User: The target is a DUF1844 domain-containing protein from Verrucomicrobiota: MPSADPRFNDFVLLQAQNAGLFLGQLPNPATGERSVNLRAARSVIDSLEMLEAKTAGNLTEIEQKLLGTALANLRPLYEKASHD

The starting nanobody, numbered sequentially along its chain, is: QVQLVESGGGLVQTGGSLRLSCAASGRTFSTYSMGWFRQAPGKEREFVSSITAFLSFTFYANSVKGRFTISRDNAKNTVYLQMNSLKAEDTAVYYCAAALLGRLRLEEPETYDYWGQGTQVTVSS

A model of the two together, with the target as the first chain:
Amino acid sequence: MPSADPRFNDFVLLQAQNAGLFLGQLPNPATGERSVNLRAARSVIDSLEMLEAKTAGNLTEIEQKLLGTALANLRPLYEKASHD
Amino acid sequence: QVQLVESGGGLVQTGGSLRLSCAASGRTFSTYSMGWFRQAPGKEREFVSSITAFLSFTFYANSVKGRFTISRDNAKNTVYLQMNSLKAEDTAVYYCAAALLGRLRLEEPETYDYWGQGTQVTVSS
């Protein structure tokens, strides 16, 4: 039975937040402005997909749901941003 | 800076429900992760629940899981705590807190940058 590691959740949340910034879904907190950097967003999504594959079968239910939900939300946001 | 104002506390019977609200000032509410903490007399402030800025991931202390629900409404700059099946041990002052974007470990009170003044919840039998 896999044991929880709070550093895993911290990492996923940080990466999701970075992707949110790169996809214009969060304003830059210092300036209040939004911007899009598709290359950086793609890189974050690729990294999370790699992490999902490498950790398959070794995550708690909470860890698995967090990572899966992050990716399920980021992919359509990336697709939308790539067509604008 | 952000100011946080809690409301919705009061006296309620065991098994009852209350909904707490926390209104936040400021234009960047959508960038804050939000938390609820509580402190009973003579005890340390303890984590109740948190909700992240992006994608609204929710976390709960084991003692409230299944009974409490955190939610947020970015259009109203407000975070909520729906408290059901209240018990005497839920009696406390409840505090709303906000963490700047990038803060981690949202169950830790030291993570939070801004705090409300608290609202009293009293659960009587």

All structures and binding effects here come from computation rather than measurement.

What happens with F54Y, F57M, G102E and L104T in the binder?

Advisor: The predicted effect is negative. In CDR2, Tyr54 keeps the contacts of Phe54, but Met57 reaches only target Leu66, where Phe57 also covers Leu13, Thr69 and Ala70. The CDR3 substitutions alter little locally. Reduced coverage of that largely nonpolar patch may be the cost, and the starting design remains the incumbent.

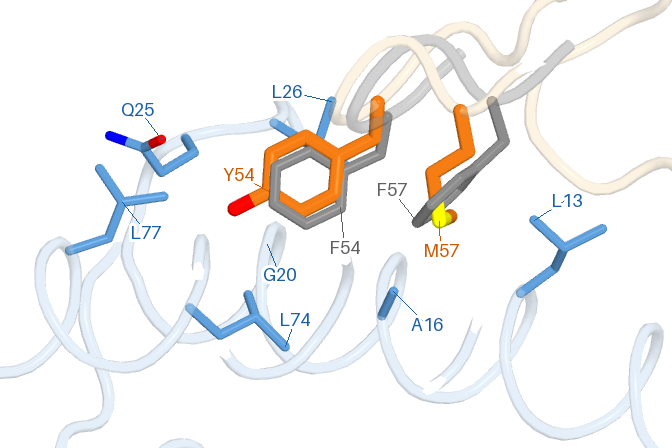
F54Y and F57M near target Leu13, Leu26 and Leu74, with old side chains gray, new ones orange and target residues blue. Only one of the repeated predictions is pictured each time, with dashes for its possible hydrogen bonds; the discussion ignores those that don't recur across predictions.

User: How about S30T, L55Y, G102K and R105Y?

Advisor: The calculation strongly disfavors them. No reliable pose emerges, so the new contacts are unknown. In the incumbent, Leu55 rests against target Asn73 and Arg105 forms a salt bridge with target Asp10. Tyrosine cannot supply that positive charge, which is one possible reason.

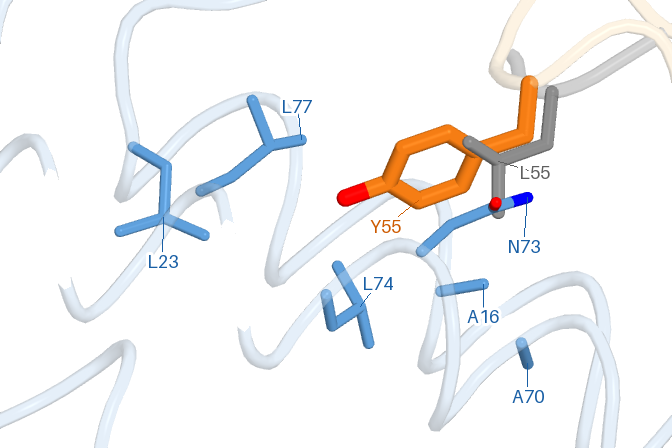
L55Y with target Ala70, Asn73, Leu74 and Leu77.

User: And F54M, F57M, L101H and L104R?

Advisor: The modelled interface deteriorates sharply, leaving no trustworthy placement. Both CDR2 phenylalanines lose their rings, while a more polar histidine replaces the leucine lying against target Leu21, Leu26 and Pro29. Disturbing several hydrophobic contacts together may be too much.

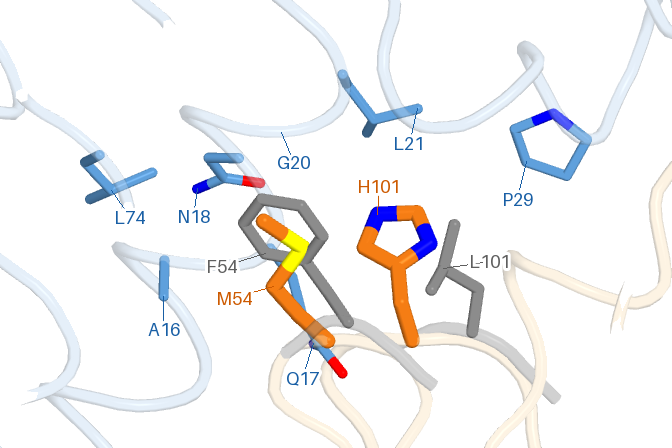
F54M and L101H near target Gln17, Leu21, Pro29 and Leu74.

User: What do S30Y, T31I, F57L and L101M do?

Advisor: Their predicted effect is negative. In CDR1, Tyr30 gains a hydrogen bond to target Arg34, and Ile31 still meets target Pro27. However, Leu57 gives up target Leu13 and Ala70, and Met101 gives up target Gln17 and Leu21. These losses plausibly outweigh the gain.

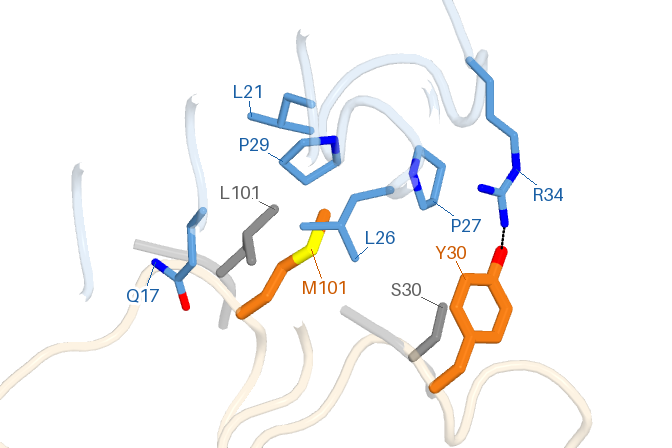
L101M and S30Y near target Leu21, Pro27, Pro29 and Arg34.

User: What if the step is just F57G and G102E?

Advisor: It is heavily disfavored by the calculation, and the binder finds no dependable pose. Gly102 only grazes target Gln17, whereas Phe57 covers a broad patch that glycine would leave bare. Losing the ring is the likelier cause, though the glutamate may contribute.

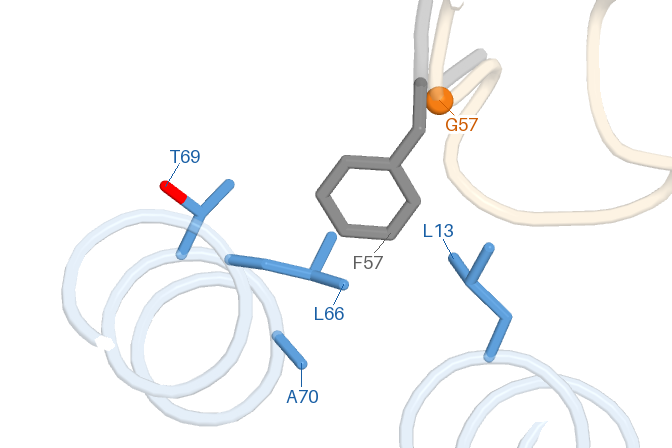
F57G with target Leu13, Leu66, Thr69 and Ala70.

User: What about L100G and L104F in CDR3?

Advisor: The predicted effect is neutral, so the incumbent stays. Binder position 100 makes no lasting contact with either side chain. Phe104 lies against target Asp10, as leucine does, and also reaches Leu14, without an evident net benefit.

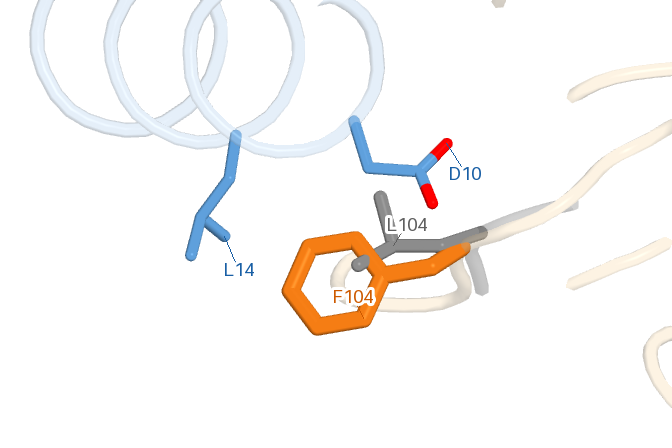
L104F with target Asp10 and Leu14.

User: And L104F paired with T111S?

Advisor: The modelled interface is essentially unchanged, and neither substitution is kept. Phe104 simply takes over the contact with target Asp10, while binder position 111 stays clear of the target. Position 104 seems to tolerate a ring without profiting from it.

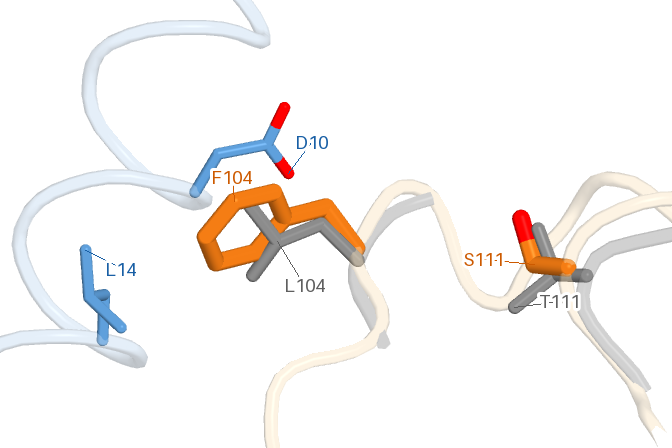
L104F and T111S, with target Asp10 and Leu14.

User: How does the binder fare with S30D, L55A, L104I and R105F?

Advisor: The predicted effect is strongly negative, with no credible pose to inspect. Alanine shortens the side chain that meets target Asn73, and phenylalanine removes the charge that pairs with target Asp10. An earlier step that changed binder positions 55 and 105 also lost its pose, so their effects remain entangled.

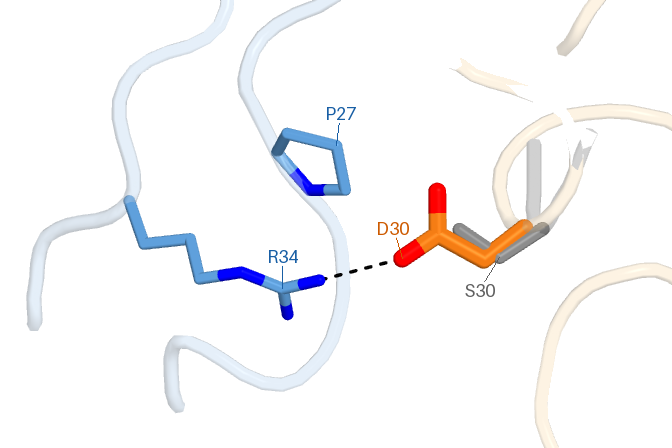
S30D with target Pro27 and Arg34.

User: What comes of S30E, F54V, L100G and L104F?

Advisor: The calculation disfavors this step. Glu30 reaches further than serine, meeting target Pro27 and forming a salt bridge with target Arg34. But Val54 loses the contacts of Phe54 with target Gly20, Gln25 and Leu74. Since the CDR3 pair is neutral by itself, an underfilled pocket at binder position 54 is the likely problem.

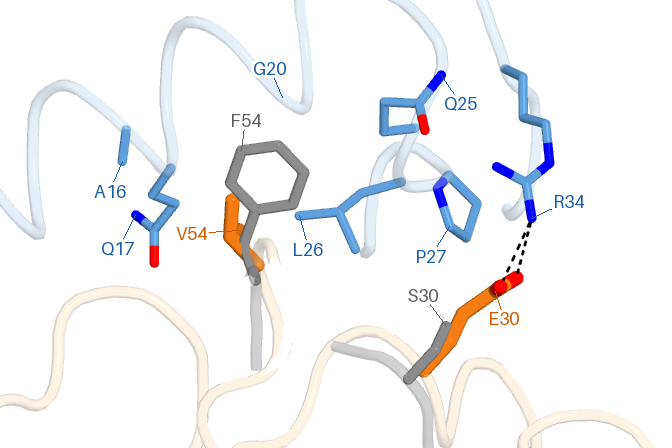
F54V and S30E near target Gly20, Leu26, Pro27 and Arg34.

User: What about S30E, S33W, L101F and R103N?

Advisor: The modelled interface improves, and this becomes the incumbent. Glu30 again pairs with target Arg34, now with Phe54 intact. Trp33 covers target Leu13 and hydrogen-bonds to Gln17, where serine has no stable contact. Phe101 keeps only target Pro29, and Asn103 stays off the interface. The added CDR1 contacts probably help, although no substitution can be credited alone.

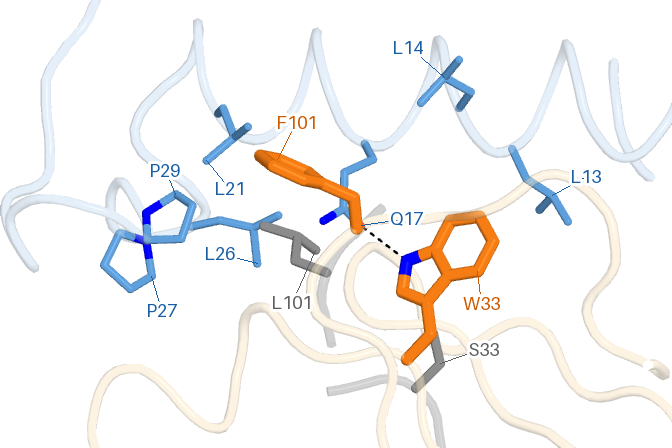
L101F and S33W near target Leu13, Gln17, Leu21 and Pro29.

User: On that background, what do A53P and L104R do?

Advisor: The predicted effect is positive, and both carry forward. Pro53 settles against target Gln17, which alanine only brushes, and its ring may stiffen CDR2 beside Phe54. Arg104 touches target Asp10 less than leucine does, yet brings positive charge near that acid. Either could help, even as binder Phe101 slips off target Pro29.

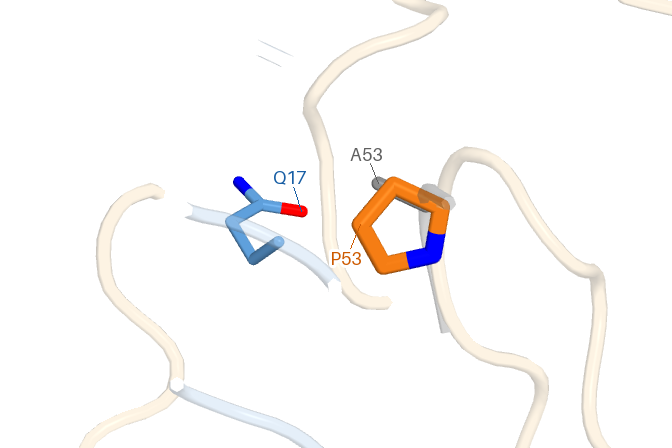
A53P with target Gln17.

User: And F54R with R104K?

Advisor: The modelled interface deteriorates greatly, and the binder adopts another pose. Phe54 occupies a pocket formed by target Ala16, Gly20, Gln25, Leu26, Leu74 and Leu77. Arg54 instead pairs with target Asp10, while Lys104 moves from Asp10 to the pocket's edge. A charge is probably too costly to bury among those leucines.

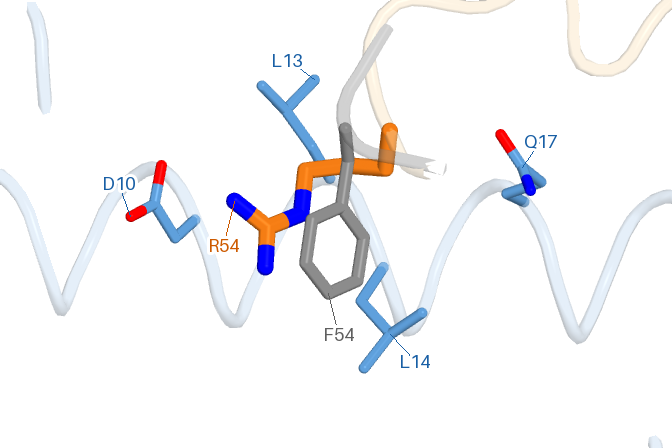
F54R with target Asp10, Leu13, Leu14 and Gln17, the old binder laid onto the new pose.

User: What happens with F57D and G102E?

Advisor: The calculation strongly disfavors the pair. Asp57 retains target Leu13 but loses Leu66, Thr69 and Ala70, and Glu102, like glycine, holds no contact. A short, charged side chain appears a poor replacement for a ring on this surface.

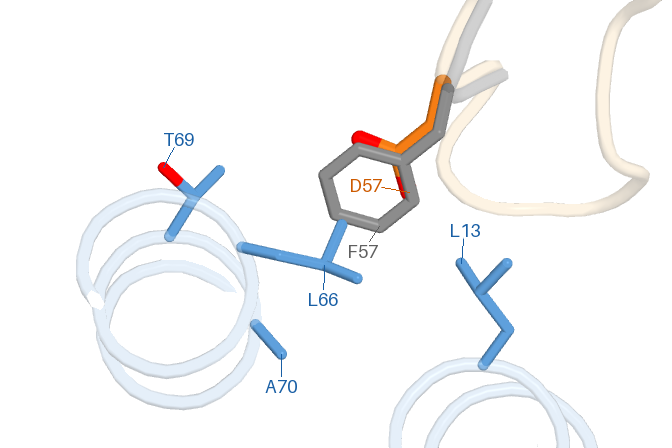
F57D with target Leu13, Leu66, Thr69 and Ala70.

User: How about E30S, W33A, F54D and R104F?

Advisor: Their predicted effect is strongly negative, and the pose changes. Ser30 loses the salt bridge to target Arg34, Ala33 loses the tryptophan's contacts, and Asp54 leaves the pocket to hydrogen-bond with target Gln17. Phe104 moves into the very site Phe54 vacates, which suggests how much that pocket prefers an aromatic ring.

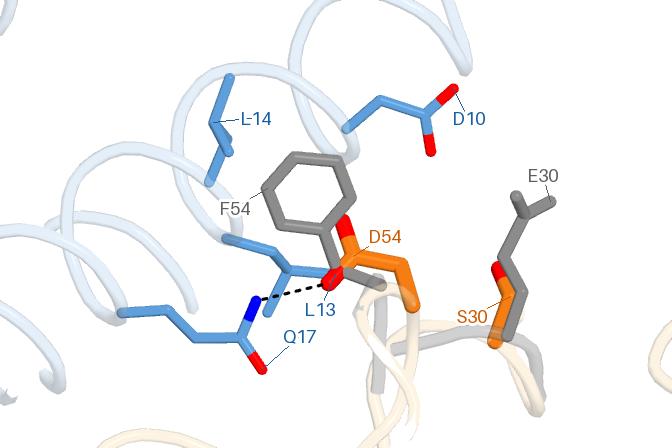
F54D and E30S with target Asp10, Leu13, Leu14 and Gln17, the old binder laid onto the new pose.

User: And T31Y, F54G, G102L and R104N?

Advisor: The modelled interface deteriorates severely, again in a different orientation. Gly54 has no side chain for the pocket. Binder position 31 moves from target Leu26 and Pro27 to Asn9, Leu13 and Leu66, while Leu102 and Asn104 make backbone hydrogen bonds with target Gln25. These apparently cannot replace the lost anchor.

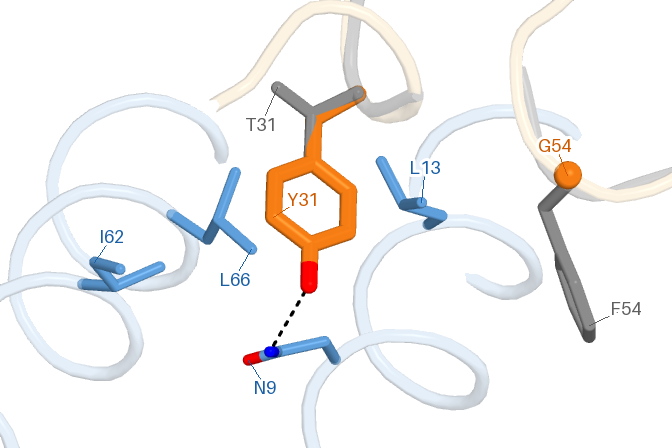
T31Y and F54G with target Asn9, Leu13, Ile62 and Leu66, the old binder laid onto the new pose.

User: What do R27Q, W33L, F54L and R105Y give?

Advisor: A large negative predicted effect. Leu54 holds only target Gln25 and Leu26, so hydrophobicity alone seems insufficient there. Leu33 loses target Leu13 and Gln17, Tyr105 loses the arginine's contact with target Pro6, and Gln27 merely skims the target loop. The losses may well add up.

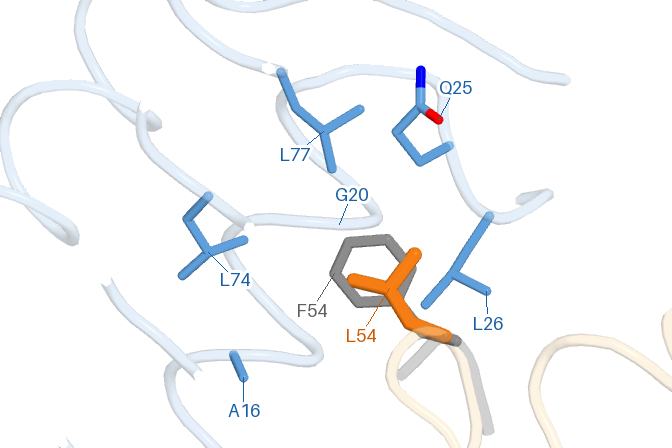
F54L with target Ala16, Gly20, Gln25, Leu26, Leu74 and Leu77.

User: What about W33S and T111S?

Advisor: This step is favored by the calculation and becomes the incumbent. Restoring Ser33 gives up target Leu13 and most of the contact with Gln17, but binder Phe101 now lies against target Gln17 and Leu21, and binder Thr31 reaches target Pro29. Ser111 stays away from the target. Tryptophan may have crowded Phe101, so its contacts need not explain the earlier gain.

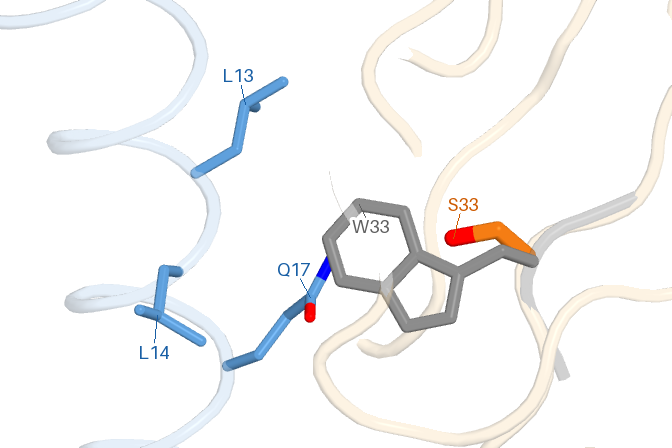
W33S with target Leu13, Leu14 and Gln17.

User: And F57M with R104E?

Advisor: The modelled interface deteriorates markedly. Met57 keeps the phenylalanine's partners this time, and Glu104 still lies against target Asp10, but binder Arg105 loses its salt bridge to that residue. Placing one acid beside another probably repels, although methionine may also fit less well than a ring.

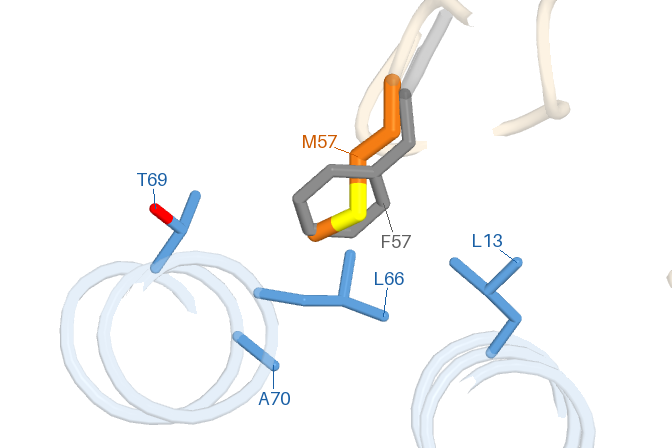
F57M with target Leu13, Leu66, Thr69 and Ala70.

User: What is the result of R27V, T28V, E30D and F54Y?

Advisor: The calculation strongly disfavors them. Val27 loses the arginine's hydrogen bond to the backbone of target Thr31, and Val28 loses target Pro29. Asp30 preserves the salt bridge to target Arg34, while Tyr54 keeps the pocket except for Ala16. Binder Pro53, Phe101 and Arg104 also shed contacts, suggesting a general loosening with no clear single cause.

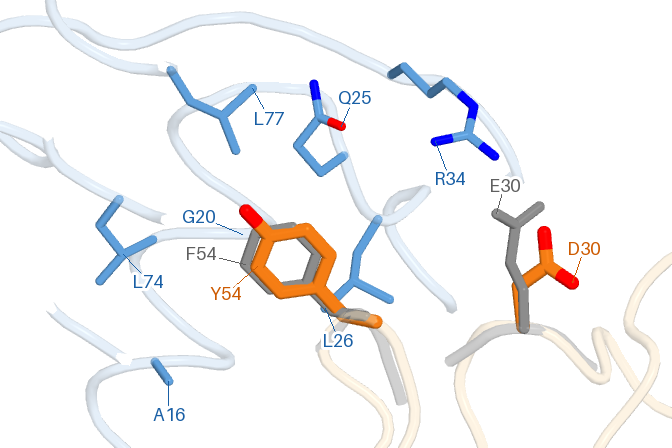
F54Y and E30D near target Ala16, Leu26, Arg34 and Leu74.

User: Which design is best overall, and what does this target want?

Advisor: The best carries S30E, A53P, L101F, R103N, L104R and T111S. Its interface is confidently modelled, and it is predicted to bind far better than the start: QVQLVESGGGLVQTGGSLRLSCAASGRTFETYSMGWFRQAPGKEREFVSSITPFLSFTFYANSVKGRFTISRDNAKNTVYLQMNSLKAEDTAVYYCAAALFGNRRLEEPESYDYWGQGTQVTVSS

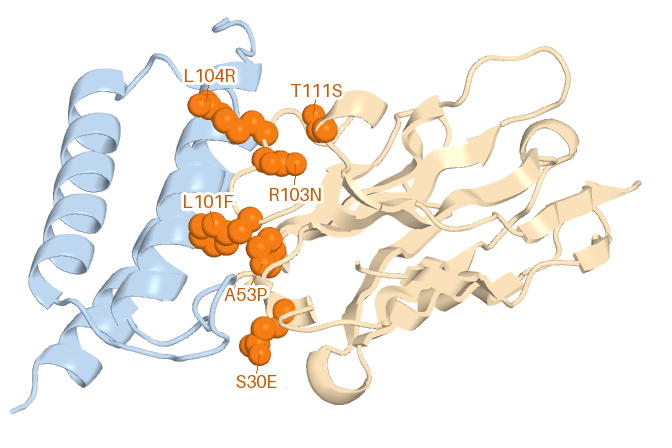
The final complex, with the target pale blue, the binder pale orange and side chains that differ from the start as orange spheres.

The predictions favor two phenylalanines in CDR2: Phe54 in the pocket lined by target Ala16, Gly20, Leu26, Leu74 and Leu77, and Phe57 across target Leu13, Leu66, Thr69 and Ala70. Every step replacing either is disfavored, though always alongside other substitutions. Nearby, the best design has Pro53 against target Gln17 and Leu55 against target Asn73.

Around this core, the predictions favor complementary charges: binder Glu30 facing target Arg34, and binder Arg104 and Arg105 near target Asp10. Binder Arg27, Thr28 and Thr31 hold the target loop from Leu26 to Thr31, while a small residue at binder position 33 appears to leave Phe101 room against target Gln17 and Leu21.

They argue against small or charged side chains at binder positions 54 and 57, an acid at 104, and trading Arg105 for an aromatic residue. Extra contacts at the rim do not appear to repay a weakened hydrophobic core.